# A helical minibinder against a Mycobacteriales head-tail adaptor protein

The surface that this binder covers on the head-tail adaptor protein of Mycobacteriales has two parts: an N-terminal loop that mixes leucines with arginines, and a set of strands bearing aliphatic, aromatic and charged side chains. The binder has 67 residues in three helices. All structures and binding effects described here are inferred by computation, not observed.

Target sequence: MPRLLLRDSVTLKIGGGRDENDDPIPTQNVPVRAAVIPISGTEQAQRGRSTSLTTYRLVVADARIEQVTTVIWRTKTYTLEGLPMPYRVGGRHHHYEVLMSLGQG

Starting binder sequence: MSKEERHYFNLDLEILELAVRDGDEEIIQEYKELLEELKEMPDSELARAMYEVFSAIVEEYERRKNQ

At the outset, helix 1 lies across the strands and target L4, helix 2 covers target L5, and helix 3 reaches target P2. Binder D22 and D24 form salt bridges with target R7. All mutations are in the binder.

## 1. I27->S

If I27->S is introduced, predicted binding improves greatly. The helix 2 isoleucine rests against target R7, whereas serine only grazes R7 and L5. A small polar group may suit the charged surroundings of the arginine better than a branched hydrocarbon. The mutation is carried forward.

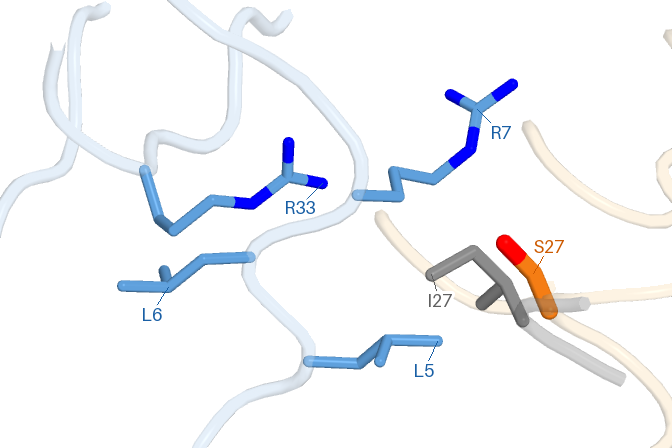
I27->S beside target L5, L6, R7 and R33, with the old side chain gray, the new one orange and target residues blue. The close-ups each come from a single predicted structure, whose polar contacts are dashed; the description keeps to bonds found in a majority of the models.

## 2. Y8->L, L34->Y, D43->G

Predicted affinity for the Y8->L, L34->Y, D43->G variant stays about the same. In helix 1, L8 keeps the tyrosine's packing partners but loses its hydrogen bond to the target P2 backbone. In helix 2, Y34 gains one to the target R3 backbone, while loop position 43 makes no lasting contact either way. The variant is set aside.

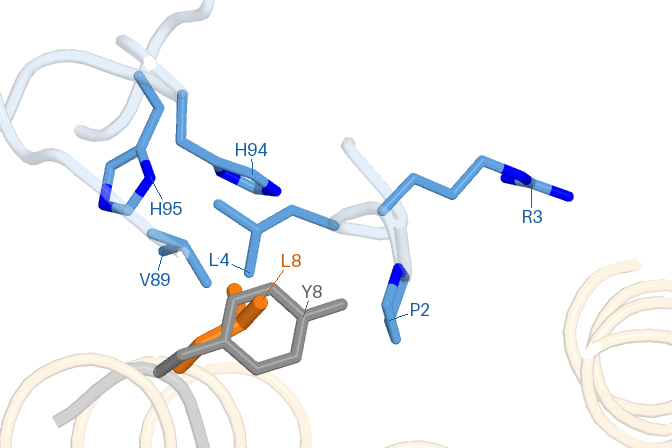
Y8->L among target P2, L4, V89 and H94.

## 3. H7->W, E14->W, I15->Y

The H7->W, E14->W, I15->Y variant is predicted to bind far less tightly than the best design so far. The original helix 1 residues meet the strands: H7 at target Y87 and E97, E14 at target I37, and I15 at target A35. The variant cannot be placed reliably, perhaps because three large rings overcrowd this face.

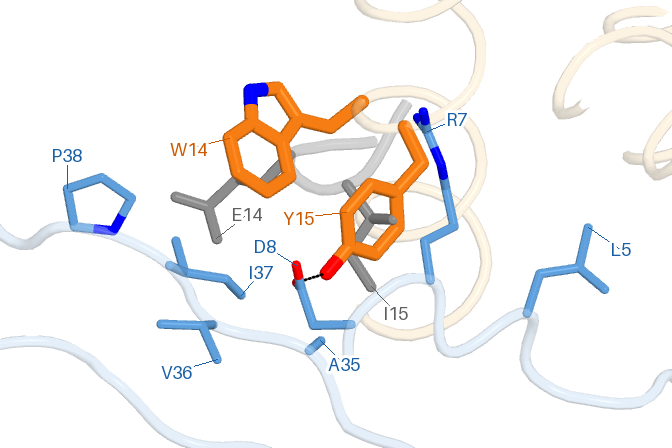
I15->Y and E14->W near target R7, A35, I37 and P38.

## 4. L11->Q, E14->M, L34->K

The combination L11->Q, E14->M, L34->K is computed to be strongly affinity-reducing, and yields no dependable bound structure. Binder L11 normally sits against target L4, V59 and H95, where a polar amide may be costly to bury. The changes beside target I37 and P2 could also contribute.

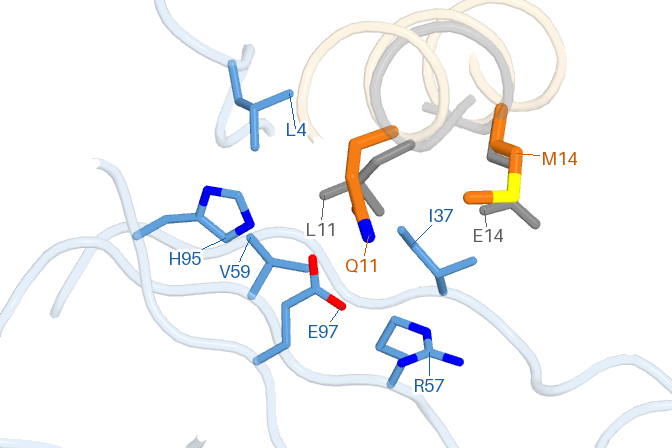
L11->Q and E14->M, laid onto the earlier design's pose, near target L4, I37, V59 and H95.

## 5. Y8->L

For Y8->L alone, predicted binding is essentially flat. Leucine holds on to target L4, V89 and H94 but lets go of P2, which binder L38 and L46 now touch. Binder D12 gains a hydrogen bond to the target L5 backbone. The tyrosine hydroxyl appears dispensable, although the best design so far retains Y8.

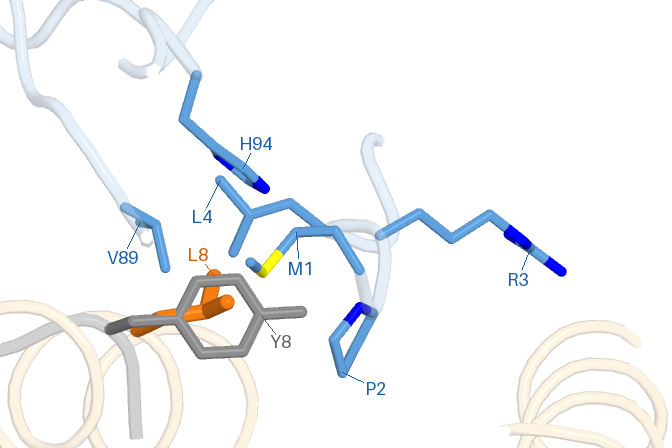
Y8->L with target P2, L4, V89 and H94.

## 6. Y31->F

If Y31->F is introduced, predicted binding is impaired. Either ring on helix 2 lies against target L5, and binder D12 and I15 even add contacts with that leucine. The contacts do not explain the cost of removing the hydroxyl.

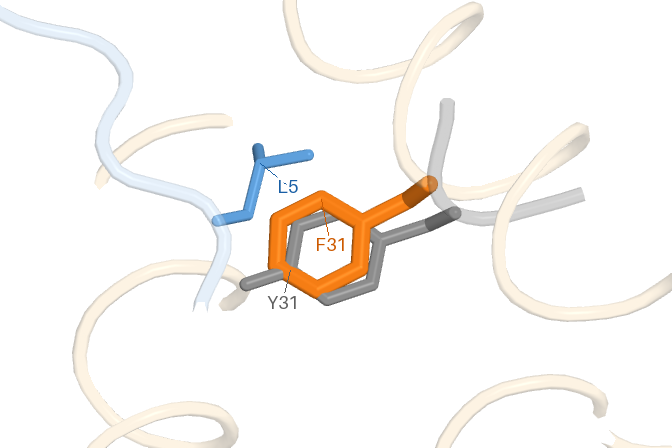
Y31->F beside target L5.

## 7. E4->W, A19->D, E30->L

Predicted affinity for the E4->W, A19->D, E30->L variant falls steeply, and its position on the target is uncertain. Beforehand, binder E4 meets target R88, A19 lies just within reach of target R7, and E30 covers target L5. Removing two acids near an arginine-rich surface may hurt, as may crowding position 19, but the effects cannot be separated.

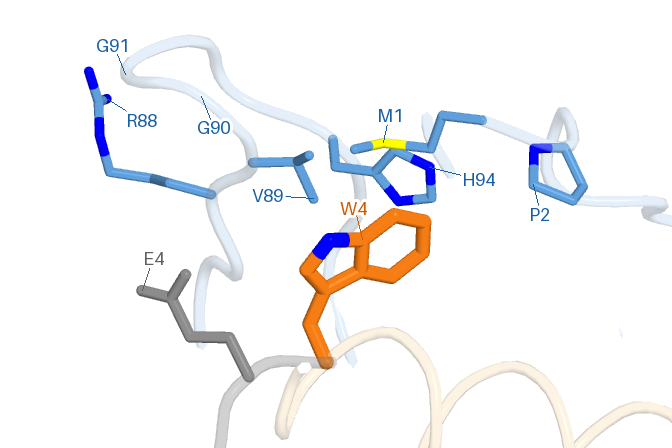
E4->W near target R88, V89 and H94.

## 8. E14->Q, D24->K, L34->M

The E14->Q, D24->K, L34->M variant is expected to bind much less tightly than the best design so far. Binder K24 pairs with target D8, and the salt bridges from positions 22 and 24 to target R7 both vanish. Binder E26 and E30 take over the arginine, possibly a poor substitute. Q14 also loosens from target I37, and M34 has no stable contact.

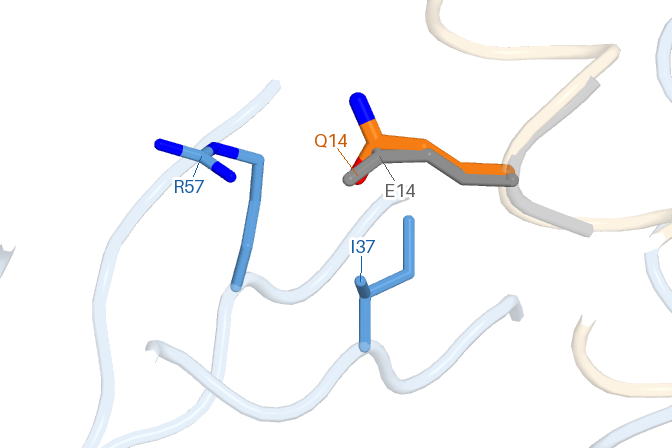
E14->Q beside target I37 and R57.

## 9. H7->L

The prediction classes H7->L as affinity-reducing. Histidine lies against target Y87 and hydrogen-bonds to target E97, whereas leucine cannot make that bond and scarcely reaches the tyrosine. This part of the strands appears to favor a polar ring.

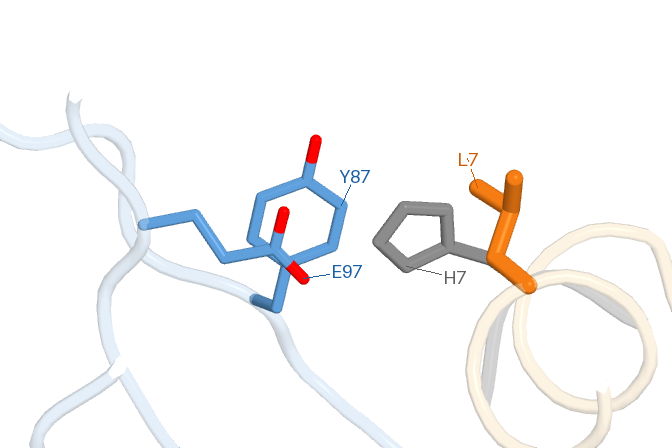
H7->L beside target Y87 and E97.

## 10. L34->H

For L34->H, predicted binding is down. Leucine only brushes target P2, while histidine contacts target P2 and R3 and hydrogen-bonds to the R3 backbone. These added contacts leave the decline unexplained, and I27->S remains the only mutation kept.

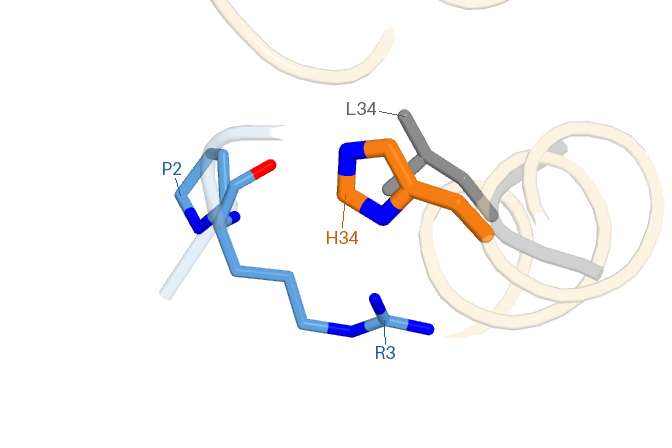
L34->H beside target P2 and R3.

## 11. Y8->L, Y31->F, L34->H

If Y8->L, Y31->F and L34->H are introduced together, predicted binding improves. L8 gives up target P2 but keeps L4, V89 and H94, and F31 stays on target L5. H34 bonds to the target R3 backbone and now leans on L5 instead of P2. Binder D12 and I15 also engage target L5, and A19 meets target R7.

Singly, these mutations are neutral or harmful, so the gain belongs to the combination, perhaps through a closer enclosure of target L5. All three are carried forward.

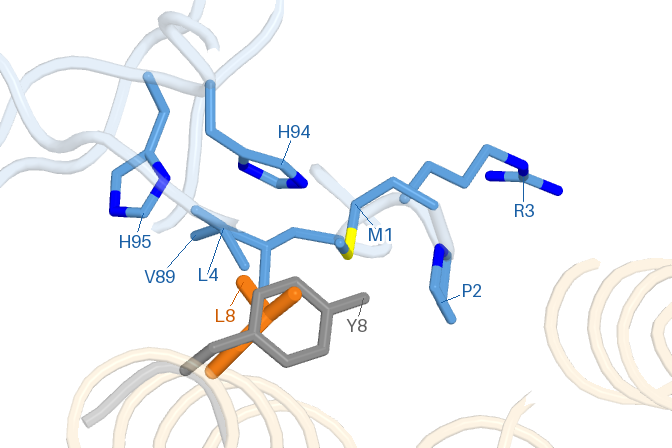
Y8->L amid target L4, V89, H94 and H95.

## 12. L8->S, L11->V, M41->V

Predicted affinity for the L8->S, L11->V, M41->V variant drops sharply. S8 hardly reaches target L4, V89 and H94, V11 loses target I37 and H95, and loop residue V41 releases target M1 and P2. Every side chain shrinks, so lost hydrophobic packing is the likely cause. A new salt bridge from binder E14 to target R57 does not compensate.

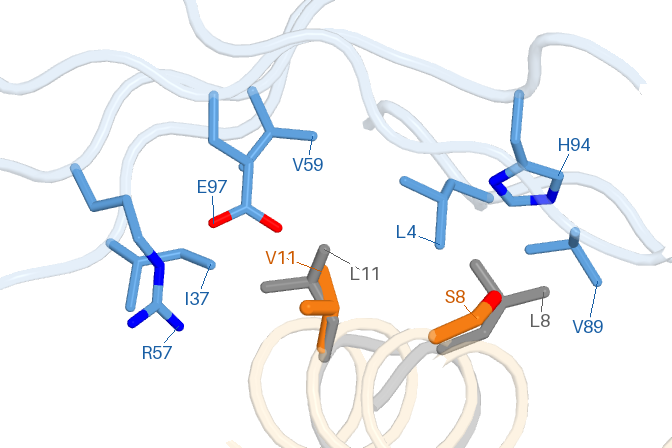
L11->V and L8->S near target L4, I37, V59, V89 and H94.

## 13. E5->D, E52->A, A56->P

The E5->D, E52->A, A56->P variant is modelled as binding less tightly than the best design so far. Binder position 5 only skims the target, and positions 52 and 56 make no regular contact. The interface offers little explanation, but proline may disturb helix 3.

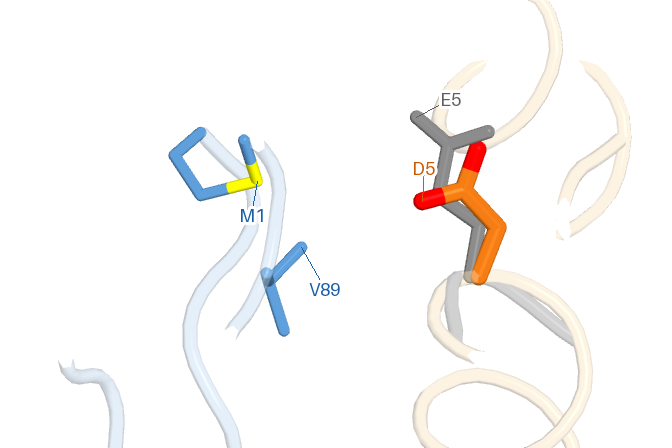
E5->D near target M1 and V89.

## 14. D12->S

D12->S is computed to be roughly affinity-neutral and is not kept. Serine loses the aspartate's hydrogen bond to the target L5 backbone and most of its contact with target L4. The salt bridge from binder E30 to target R33 also lapses, suggesting that none of these is essential.

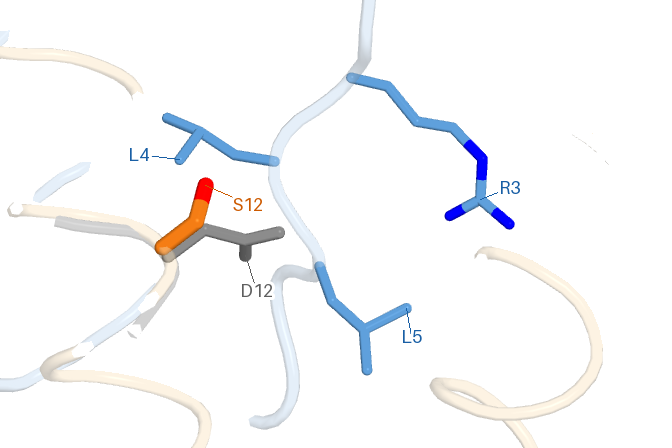
D12->S beside target R3, L4 and L5.

## 15. E59->A

For E59->A, predicted binding is about level. Neither side chain at this helix 3 position engages the target, and the best design so far is unchanged.

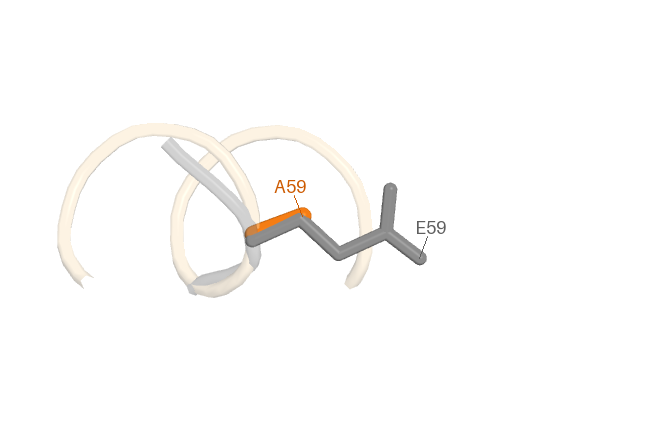
E59->A, with no target residue close enough to be drawn.

## 16. E4->K, E30->M, E37->R

If E4->K, E30->M and E37->R are introduced, predicted binding suffers badly. Binder positions 30 and 37 lose their salt bridges to target R33 and R3, respectively, and K4 leaves target V89 for a glancing contact with R88. The shift toward positive charge probably suits this basic surface poorly.

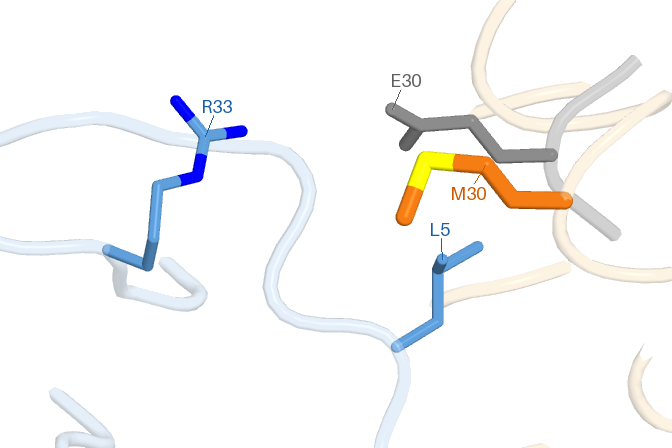
E30->M beside target L5 and R33.

## 17. D12->I, E30->R, F31->A

Predicted affinity for the D12->I, E30->R, F31->A variant goes down. I12 still touches target L4 but cannot bond to the L5 backbone, R30 sets a like charge beside target R33, and A31 falls short of target L5. Binder H34 also loses its hydrogen bond. Any of these losses may contribute.

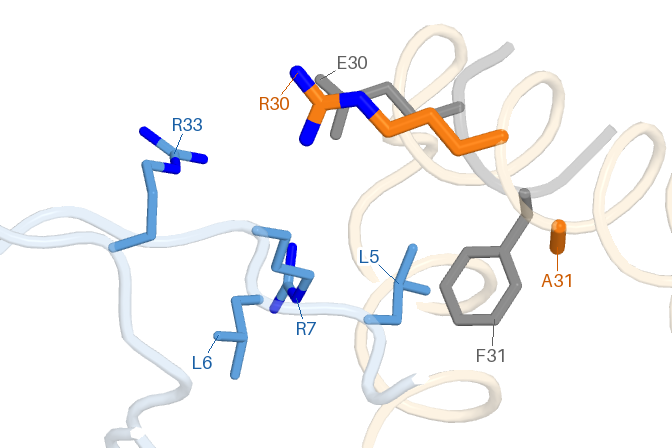
E30->R and F31->A near target L5, R7 and R33.

## 18. S27->V

The S27->V variant is predicted to bind far less tightly than the best design so far. Valine touches target R7 as serine does, but binder L11, I15 and A19 lose contact with target H95, L5 and R7, respectively. Valine and isoleucine both fare much worse than serine here, suggesting that a branched hydrophobe disturbs the seating of the binder.

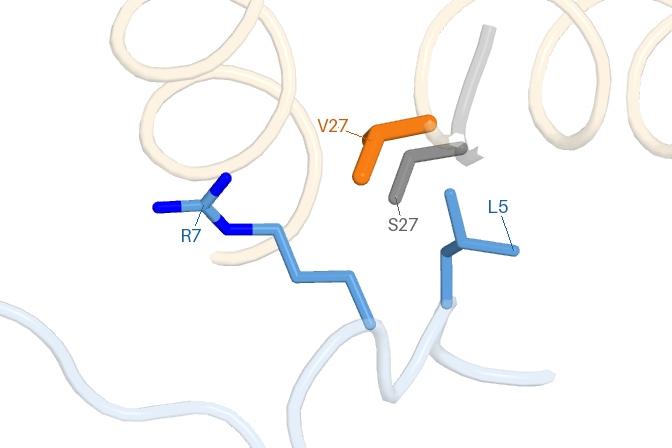
S27->V beside target L5 and R7.

## 19. L8->R, D12->N, E14->R

The prediction classes L8->R, D12->N, E14->R as strongly affinity-reducing. R8 and N12 add hydrogen bonds to the target backbone at P2 and R3, but R8 leaves target H94. R14 settles on target I37, which binder L11 and I15 both lose. Added positive charge and poorer packing plausibly outweigh the new bonds.

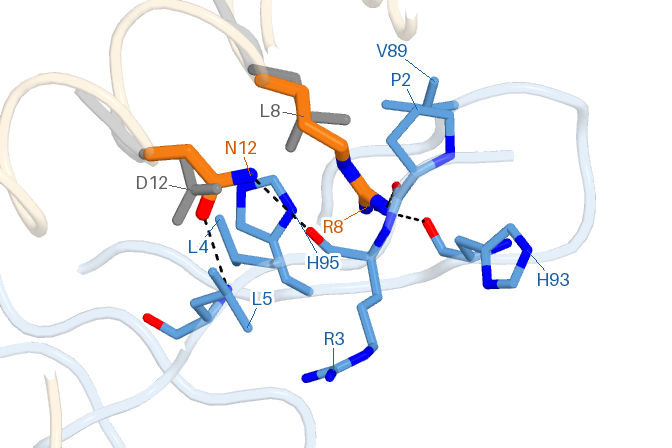
L8->R and D12->N near target P2, R3, L4, L5 and V89.

## What this target wants from a binder

The best design overall is variant 11, which carries Y8->L, I27->S, Y31->F and L34->H and is predicted to bind far better than the starting binder.

Final binder sequence: MSKEERHLFNLDLEILELAVRDGDEESIQEFKEHLEELKEMPDSELARAMYEVFSAIVEEYERRKNQ

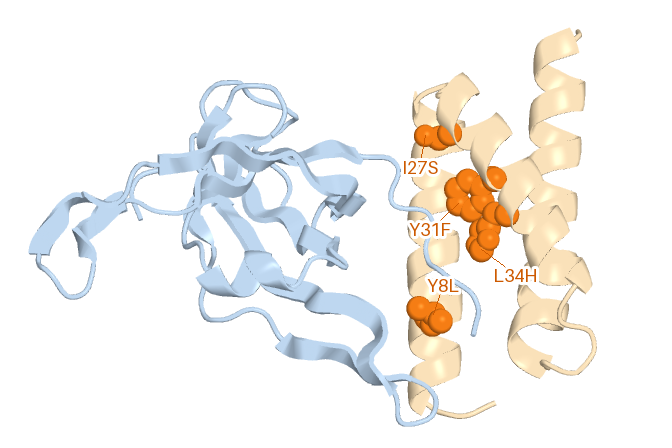
The final complex, with the target pale blue, the binder pale orange and side chains that differ from the start as orange spheres.

The predictions favor a hydrophobic ridge on helix 1, formed by L8, L11, I15 and L18, over target L4, I37, V59 and V89. Beside it, binder H7 supplies a hydrogen bond to target E97. On helix 2, the clearest preference is for a small polar serine at position 27, next to target R7. Binder F31 and H34 flank target L5 and are favored in combination with L8, though neither is alone. The binder acids D22, D24, E30 and E37 complement target R7, R33 and R3, although the E30 salt bridge appears expendable.

The predictions disfavor branched hydrophobes at binder position 27 and leucine at position 7. They also disfavor combinations that shrink the ridge or make it polar, load helix 1 with large rings, or replace interface acids with bases. Extra hydrogen bonds are not enough in themselves to raise predicted affinity.